# Designing a minibinder against an ASCH domain-containing protein

Target sequence: MGTADLCLTPAEEKSILSGKRHIYKSVPCARAWDTFLVDGKRFEIIDVSERSLYTIANKYYPIEGCQSPHDFIRDWRAGHSGDWSPEQAVYVHWFRETGEPGNGSA

Starting binder: SDEELYNDVRDFIVQHAYDLTPEEKRKFLRKIKKKMKKLSRKNRRKIMRFVRKILRSLKIFKV

The predicted pose of the binder on its target:
Amino acid sequence: MGTADLCLTPAEEKSILSGKRHIYKSVPCARAWDTFLVDGKRFEIIDVSERSLYTIANKYYPIEGCQSPHDFIRDWRAGHSGDWSPEQAVYVHWFRETGEPGNGSA
Amino acid sequence: SDEELYNDVRDFIVQHAYDLTPEEKRKFLRKIKKKMKKLSRKNRRKIMRFVRKILRSLKIFKV
Repeated sequence: MGTADLCLTPAEEKSILSGKRHIYKSVPCARAWDTFLVDGKRFEIIDVSERSLYTIANKYYPIEGCQSPHDFIRDWRAGHSGDWSPEQAVYVHWFRETGEPGNGSA
Repeated sequence: SDEELYNDVRDFIVQHAYDLTPEEKRKFLRKIKKKMKKLSRKNRRKIMRFVRKILRSLKIFKV
């Protein structure tokens, strides 16, 4: 258990504050039970999983708010200089907000 | 395939491992058991191990 440094962009922070509970990174940046802060709220990593972009586009597009894999791919390319590589490994960092009211007793 | 199903079940678990009331926990476990029925015995055991870790962490917040 430690502190994760996810190098979050402002867009990623905004999405997390709006309720998103996963992010994609090109390398694993944390281990399960590492914590991090966004706007004073504490989050805890629950899993880090490697998935191909092919899998992400075809299975995760609903949780990205996309209507289709095609919409996810379009959005991904827009954020990555037009690049798209379906076999590219991406590390999905899953997390949750801690339920502790900030007492810090653990 | 068994591995695709395993990843789907694992993804379901992480996406729903969130602020659970006792009733929500029971429903969550029931859905996991249903989804596991088509998995190999080996991958079912991996899922149960993972679920146990997740539920232990959730108990930390309910003290």

All structures and binding outcomes here were computed, not measured.

## Candidate 1: Val14Lys

Val14, in the binder's first helix, packed against target Asp47 and Trp94. In predicted binding, the parent sequence had the advantage over Val14Lys and was kept. The variant had no reliable pose. Lysine's length and charge probably suited the space beside Trp94 poorly, despite the nearby aspartate.

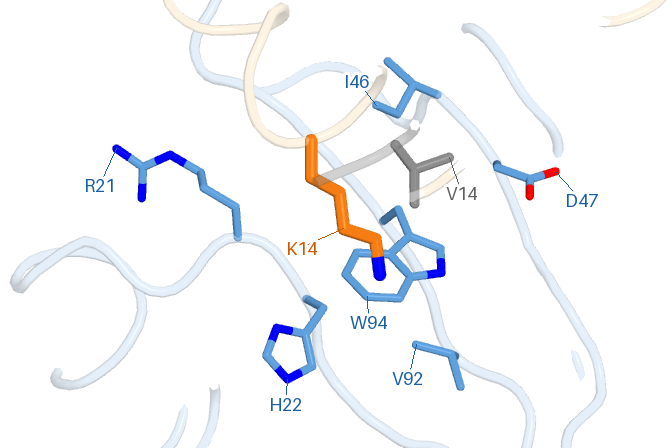
Val14Lys overlaid on the parent pose near target Asp47 and Trp94, with the old side chain gray, the new one orange and target residues blue. Only one of the repeated predictions is pictured each time, with dashes for its possible hydrogen bonds; the text follows the consensus of the predictions, so the two can differ.

## Candidate 2: Ile54Val

Ile54, in the binder's third helix, grazed target Trp33 and Ile46. Given Ile54Val, the model expected essentially unaltered binding, and the parent stayed. Valine rested against Ile46, suggesting that isoleucine's extra carbon contributed little.

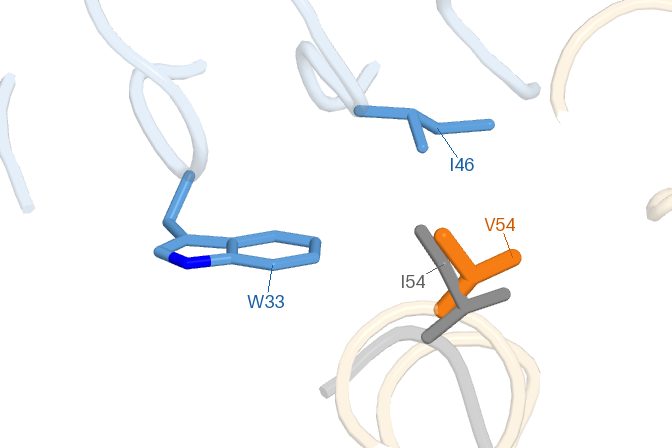
Ile54Val beside target Trp33 and Ile46.

## Candidate 3: Asp11Lys

The first helix's Asp11 formed a salt bridge with target Arg51, and both hydrogen-bonded to and packed against target Tyr60. The Asp11Lys variant was predicted to bind less tightly than the parent and was dropped. No dependable pose emerged, plausibly because the charge reversal turned attraction to Arg51 into repulsion.

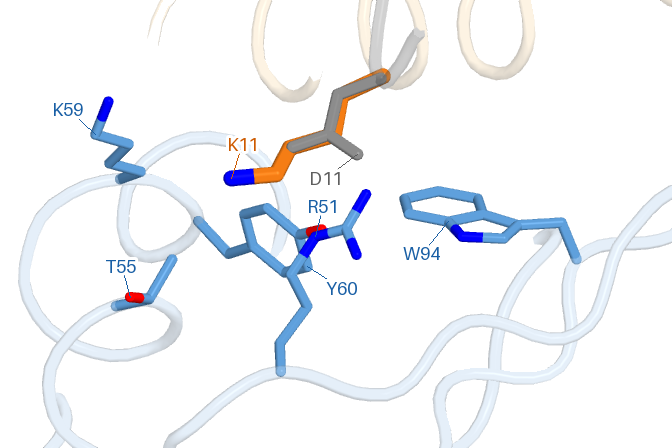
Asp11Lys overlaid on the parent pose near target Arg51, Lys59 and Tyr60.

## Candidate 4: Ala17Val/Ser57Arg

Ala17, in the first helix, brushed target Ile46 and Arg96. Ser57, in the third, lay against target Trp33 and hydrogen-bonded to Glu44 and Arg96. Predicted binding favored the variant, which became the parent sequence.

Arg57 packed against target Trp33 and Glu44 and formed a salt bridge with the latter. Val17 only grazed Ile46, and binder Val14 lost contact with target Asp47. The new charge pair was a likely benefit, though neither mutation was tested alone.

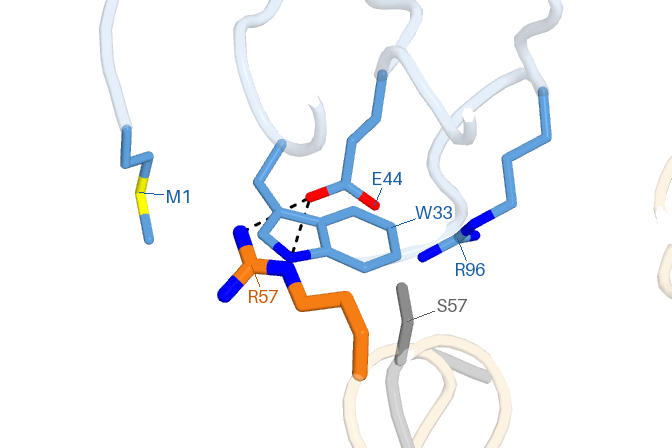
Ser57Arg beside target Trp33, Glu44 and Arg96.

## Candidate 5: Lys53Arg

Lys53, in the third helix, leaned on target Trp33. With Lys53Arg, the model expected about the same binding, so lysine remained. Arginine only skimmed Trp33; exchanging one long, positive side chain for another apparently mattered little.

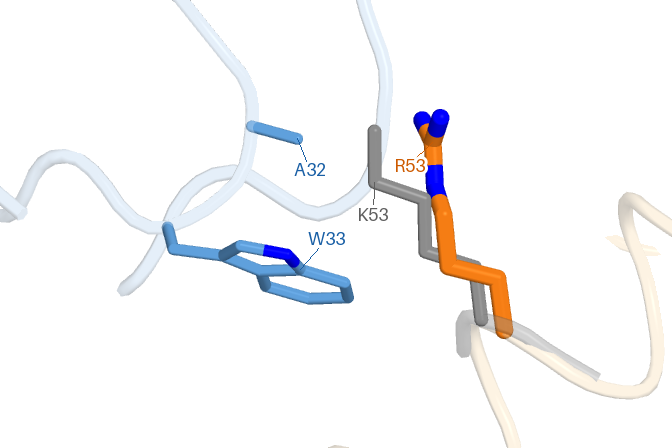
Lys53Arg beside target Ala32 and Trp33.

## Candidate 6: Ile54Tyr

In the current parent, Ile54 packed against target Ile46. The Ile54Tyr complex was predicted to be weaker, and the parent stood. The model could not place the variant with confidence. Since valine had been tolerated, tyrosine was probably too bulky or polar for this spot.

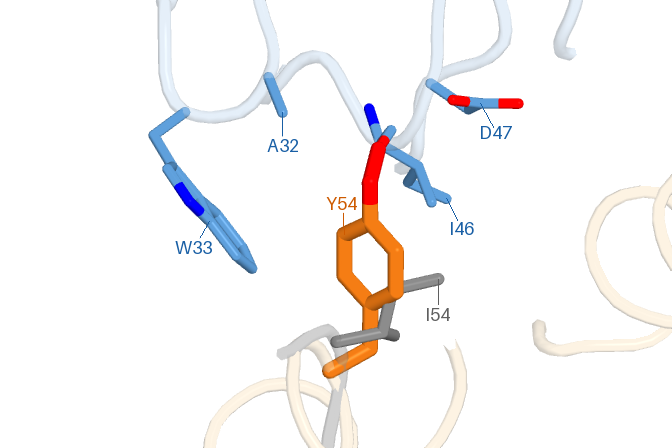
Ile54Tyr near target Trp33, Ile46 and Asp47.

## Candidate 7: Asn7Phe

Asn7, early in the first helix, rested on target Arg51. Against Asn7Phe, the advantage in predicted binding went to the parent, which was retained. Phenylalanine still packed against Arg51, so the contacts did not explain the decline.

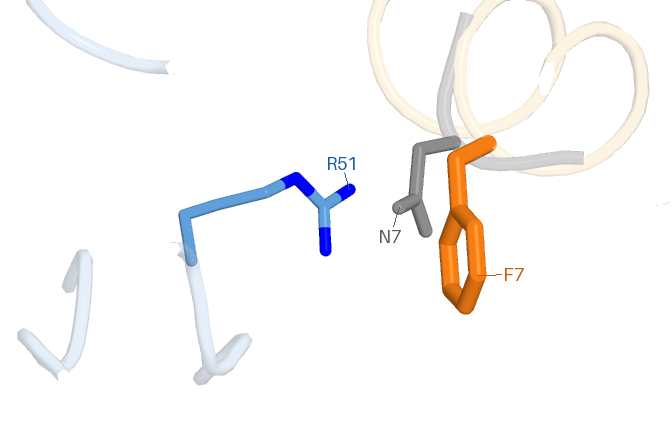
Asn7Phe beside target Arg51.

## Candidate 8: Asn7Trp

This mutation replaced the same asparagine against target Arg51 with tryptophan. The model expected diminished binding, and Asn7 stayed. No trustworthy pose was found. Together with phenylalanine, this suggested that large rings fit poorly here, although they can stack on arginine in other settings.

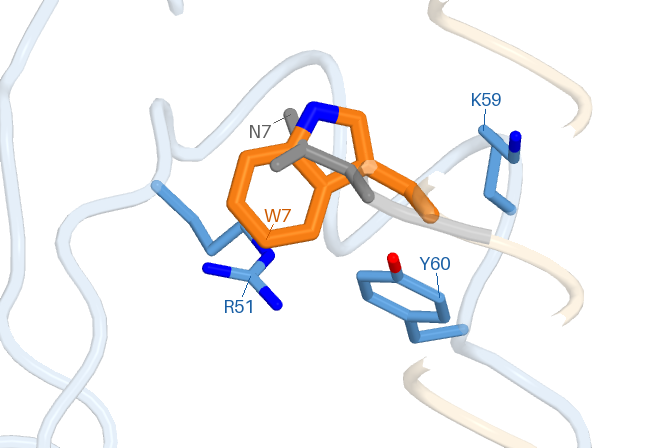
Asn7Trp near target Arg51, Lys59 and Tyr60.

## Candidate 9: Leu58Phe

Leu58, toward the end of the third helix, packed against target Arg96. The Leu58Phe variant was predicted to bind more tightly and became the parent. Phenylalanine kept that contact and also reached target Ile46, probably burying more nonpolar surface.

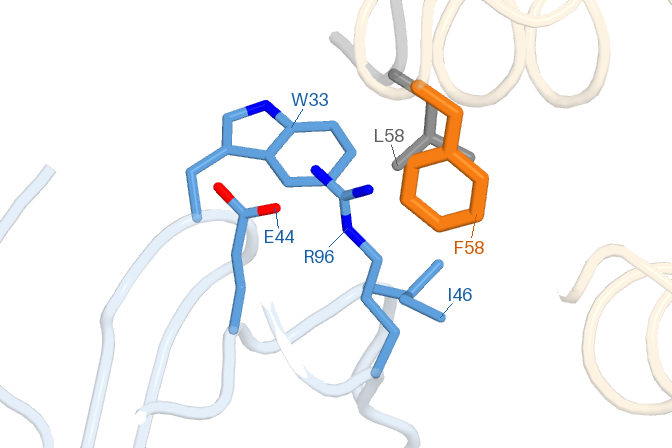
Leu58Phe beside target Ile46 and Arg96.

## Candidate 10: Gln15Asn/Phe58Tyr

The first helix's Gln15 lay against target Trp94, while Phe58 covered target Ile46 and Arg96. Predicted binding favored the parent, and neither mutation was kept.

Asn15 still met Trp94. Tyr58 retained the phenylalanine's partners, added target Trp33 and hydrogen-bonded to Glu44. These extra contacts left the decline unexplained, and either mutation could have caused it.

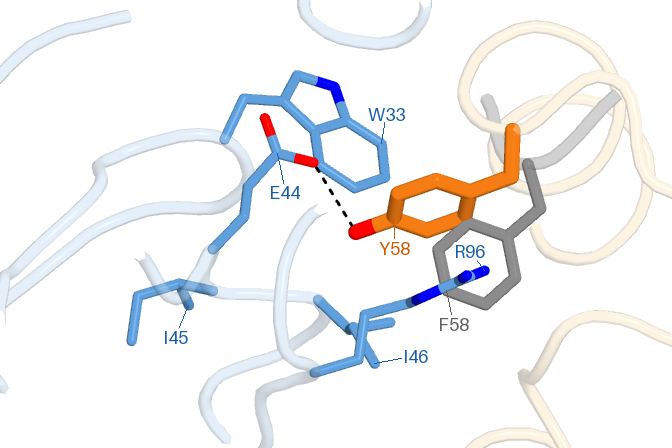
Phe58Tyr among target Trp33, Glu44, Ile46 and Arg96.

## Candidate 11: Gln15Phe

Gln15 packed only against target Trp94 in the parent. Given Gln15Phe, the model expected greatly improved binding, and the variant became the parent sequence.

Phenylalanine contacted target Tyr60, Ile63 and Trp94, a largely hydrophobic cluster that likely suited a ring better than an amide. Elsewhere, binder Asn7 gained a backbone hydrogen bond to target Arg51, binder Tyr18 packed against Trp94, and binder Asp19 formed a salt bridge with target Arg21.

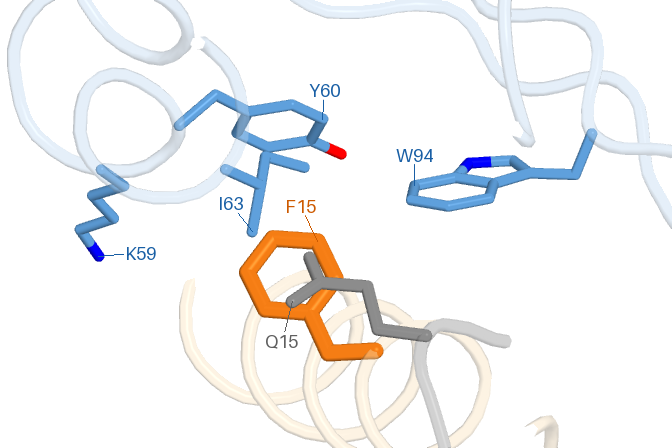
Gln15Phe among target Tyr60, Ile63 and Trp94.

## Candidate 12: Arg10Tyr

Arg10, in the first helix, formed a salt bridge with target Asp47. The Arg10Tyr variant was predicted to bind far less tightly and was discarded.

Tyrosine hydrogen-bonded to Asp47 and touched target Ser49 and Trp94, while binder Lys53 took up a salt bridge with Asp47. However, three recent gains vanished: binder Asn7's backbone bond to target Arg51, Phe15's packing on target Tyr60, and Tyr18's on target Trp94. The ring may have unsettled the helix as well as removing its charge pair.

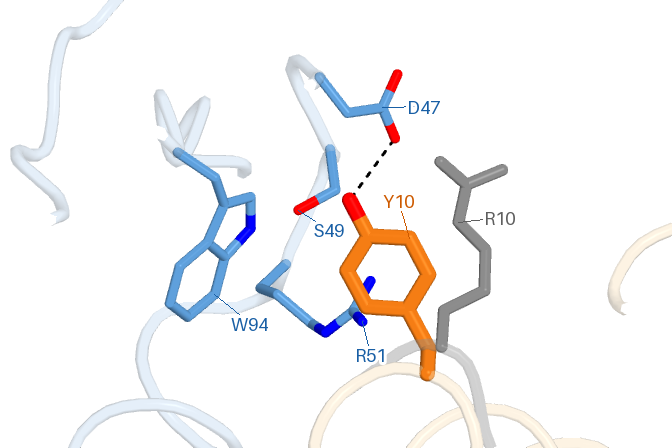
Arg10Tyr among target Asp47, Ser49, Arg51 and Trp94.

## Candidate 13: Lys53Tyr/Ile54Val

Lys53 rested on target Trp33, and Ile54 on target Ile46. The advantage in predicted binding went to the variant, which became the parent.

Tyr53 packed against both residues and hydrogen-bonded to Ile46's backbone, while Val54 only grazed Ile46. The pose shifted, and binder Val17, Tyr18 and Leu20 gained backbone hydrogen bonds with target Asn103. Binder Asn7 lost its backbone bond to target Arg51, Tyr18 left target Arg96, and Asp19 parted from target Arg21. Ile54Val alone had been neutral in an earlier parent, making tyrosine the likelier source of the gain.

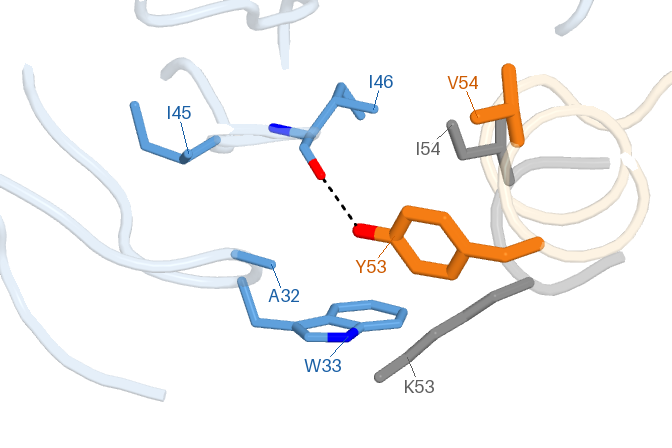
Lys53Tyr/Ile54Val beside target Trp33, Ile45 and Ile46.

## Candidate 14: Phe50Lys/Arg57Ile

Phe50, in the third helix, lay against target Asp47. Arg57 packed against target Trp33 and Ile46, paired with Glu44 and hydrogen-bonded to Ile45's backbone. The model expected sharply diminished binding, so the parent stayed.

The variant had no credible pose. Isoleucine could not reproduce arginine's polar contacts, and lysine lacked phenylalanine's flat surface; either loss may have mattered.

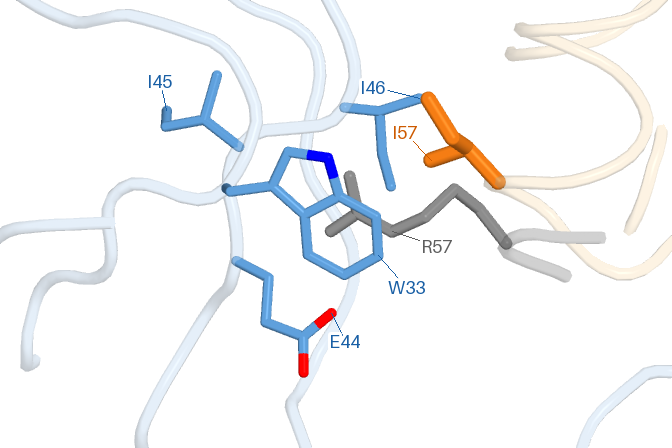
Arg57Ile overlaid on the parent pose near target Trp33, Glu44, Ile45 and Ile46.

## Candidate 15: Val17Pro/Tyr53Arg

Val17 made a backbone hydrogen bond with target Asn103. Tyr53 covered target Trp33 and Ile46 and bonded to the latter's backbone. The variant was predicted to bind much less tightly and was set aside.

Its placement was uncertain. Proline may have distorted the end of the first helix, while arginine gave up the tyrosine ring, but their effects could not be separated.

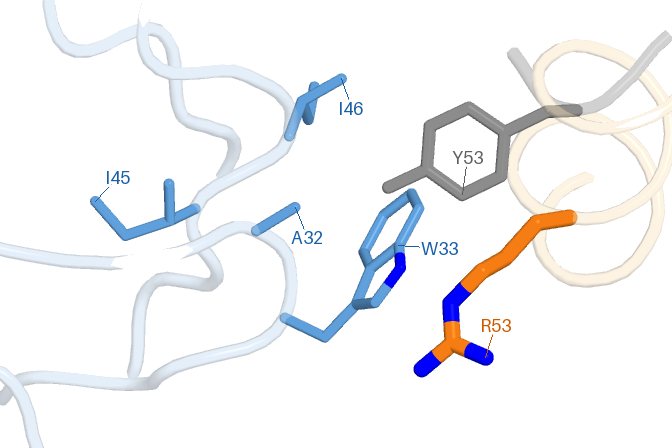
Tyr53Arg near target Trp33, Ile45 and Ile46.

## Candidate 16: Phe15Tyr/Ile60Leu

Phe15 sat among target Tyr60, Ile63 and Trp94, and binder Ile60, in the terminal loop, touched target Asn103. Predicted binding strongly favored the parent, which was kept.

Tyr15 retained only Ile63, Leu60 made no consistent contact, and binder Tyr18 lost its backbone bond to Asn103. The added hydroxyl may have suited the hydrophobic cluster poorly, though the loop mutation could also have contributed.

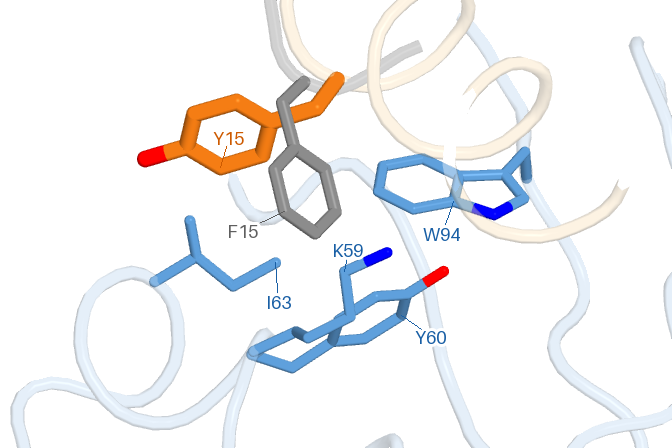
Phe15Tyr near target Tyr60, Ile63 and Trp94.

## Candidate 17: Phe15Leu/Arg57Asn

Phe15 engaged target Tyr60, Ile63 and Trp94, while Arg57 spanned target Trp33, Glu44, Ile45 and Ile46. With both replaced, the model expected greatly diminished binding, and the parent remained.

Leu15 missed Tyr60, and Asn57 kept only Trp33. The pose moved, breaking hydrogen bonds from binder Asn7 to target Arg51 and from binder Val17 to target Asn103. Smaller side chains probably loosened both sites, outweighing any relief from binder Arg10 moving away from the like-charged Arg51.

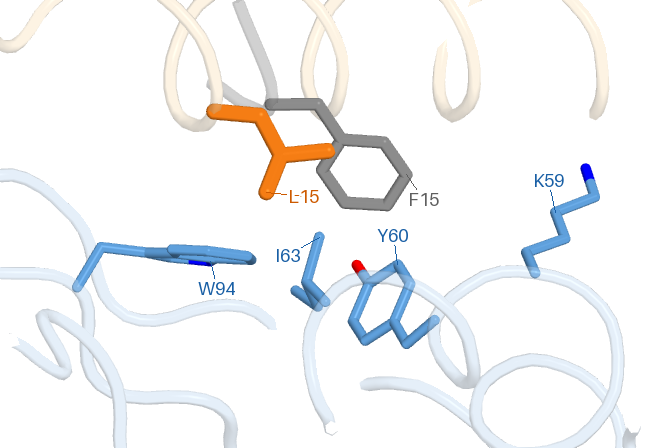
Phe15Leu near target Tyr60, Ile63 and Trp94.

## Candidate 18: Asn7Asp

Asn7 now both packed against and hydrogen-bonded to target Arg51. The Asn7Asp variant was predicted to bind far less tightly and was not adopted.

Aspartate kept the packing and formed a salt bridge with Arg51, but the pose shifted and binder Val17, Tyr18 and Leu20 lost their backbone bonds with target Asn103. The local gain apparently came at the expense of the wider fit.

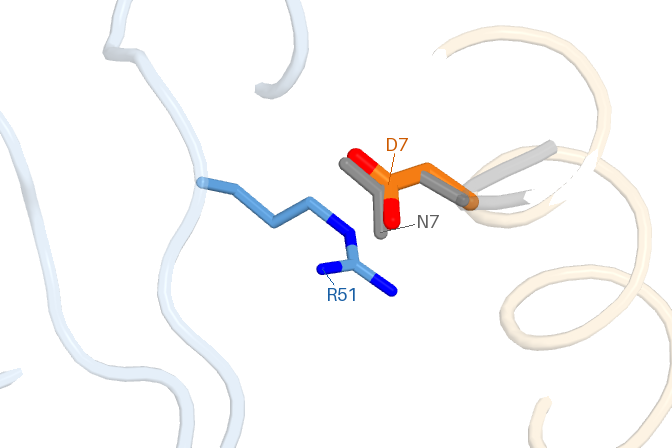
Asn7Asp beside target Arg51.

## The resulting design

Candidate 13 was the best overall, carrying Gln15Phe/Ala17Val/Lys53Tyr/Ile54Val/Ser57Arg/Leu58Phe. It had a confidently modelled interface and was predicted to bind far better than the starting binder.

Final sequence: SDEELYNDVRDFIVFHVYDLTPEEKRKFLRKIKKKMKKLSRKNRRKIMRFVRYVLRRFKIFKV

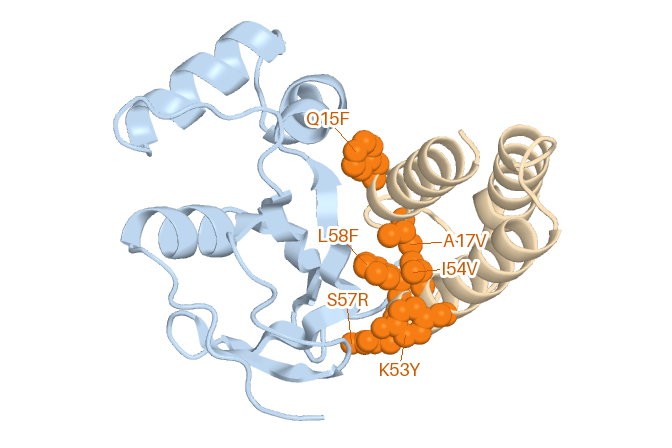
The final complex, with the target pale blue, the binder pale orange and side chains that differ from the start as orange spheres.

## What the target wants from a binder

On the binder's first helix, the predictions favor phenylalanine at 15, against target Tyr60, Ile63 and Trp94, with a small nonpolar Val14 beside Trp94. They also favor complementary charges: binder Arg10 for target Asp47, and binder Asp11 for target Arg51. Binder Asp8 paired with target Lys59 but was never varied. At position 7, neutral asparagine fared best.

On the third helix, they favor phenylalanine at 58, over target Ile46 and Arg96, and a modest aliphatic residue at 54. Tyr53 against target Trp33 and Ile46, and Arg57 reaching target Glu44, also look favorable, although both arrived alongside other mutations.

The predictions argue against lysine at binder positions 11 and 14, large rings at 7, 10 and 54, and aspartate at 7. A new salt bridge or hydrogen bond did not guarantee a gain, so each should be weighed against the whole pose, including the backbone bonds from binder residues 17, 18 and 20 to target Asn103.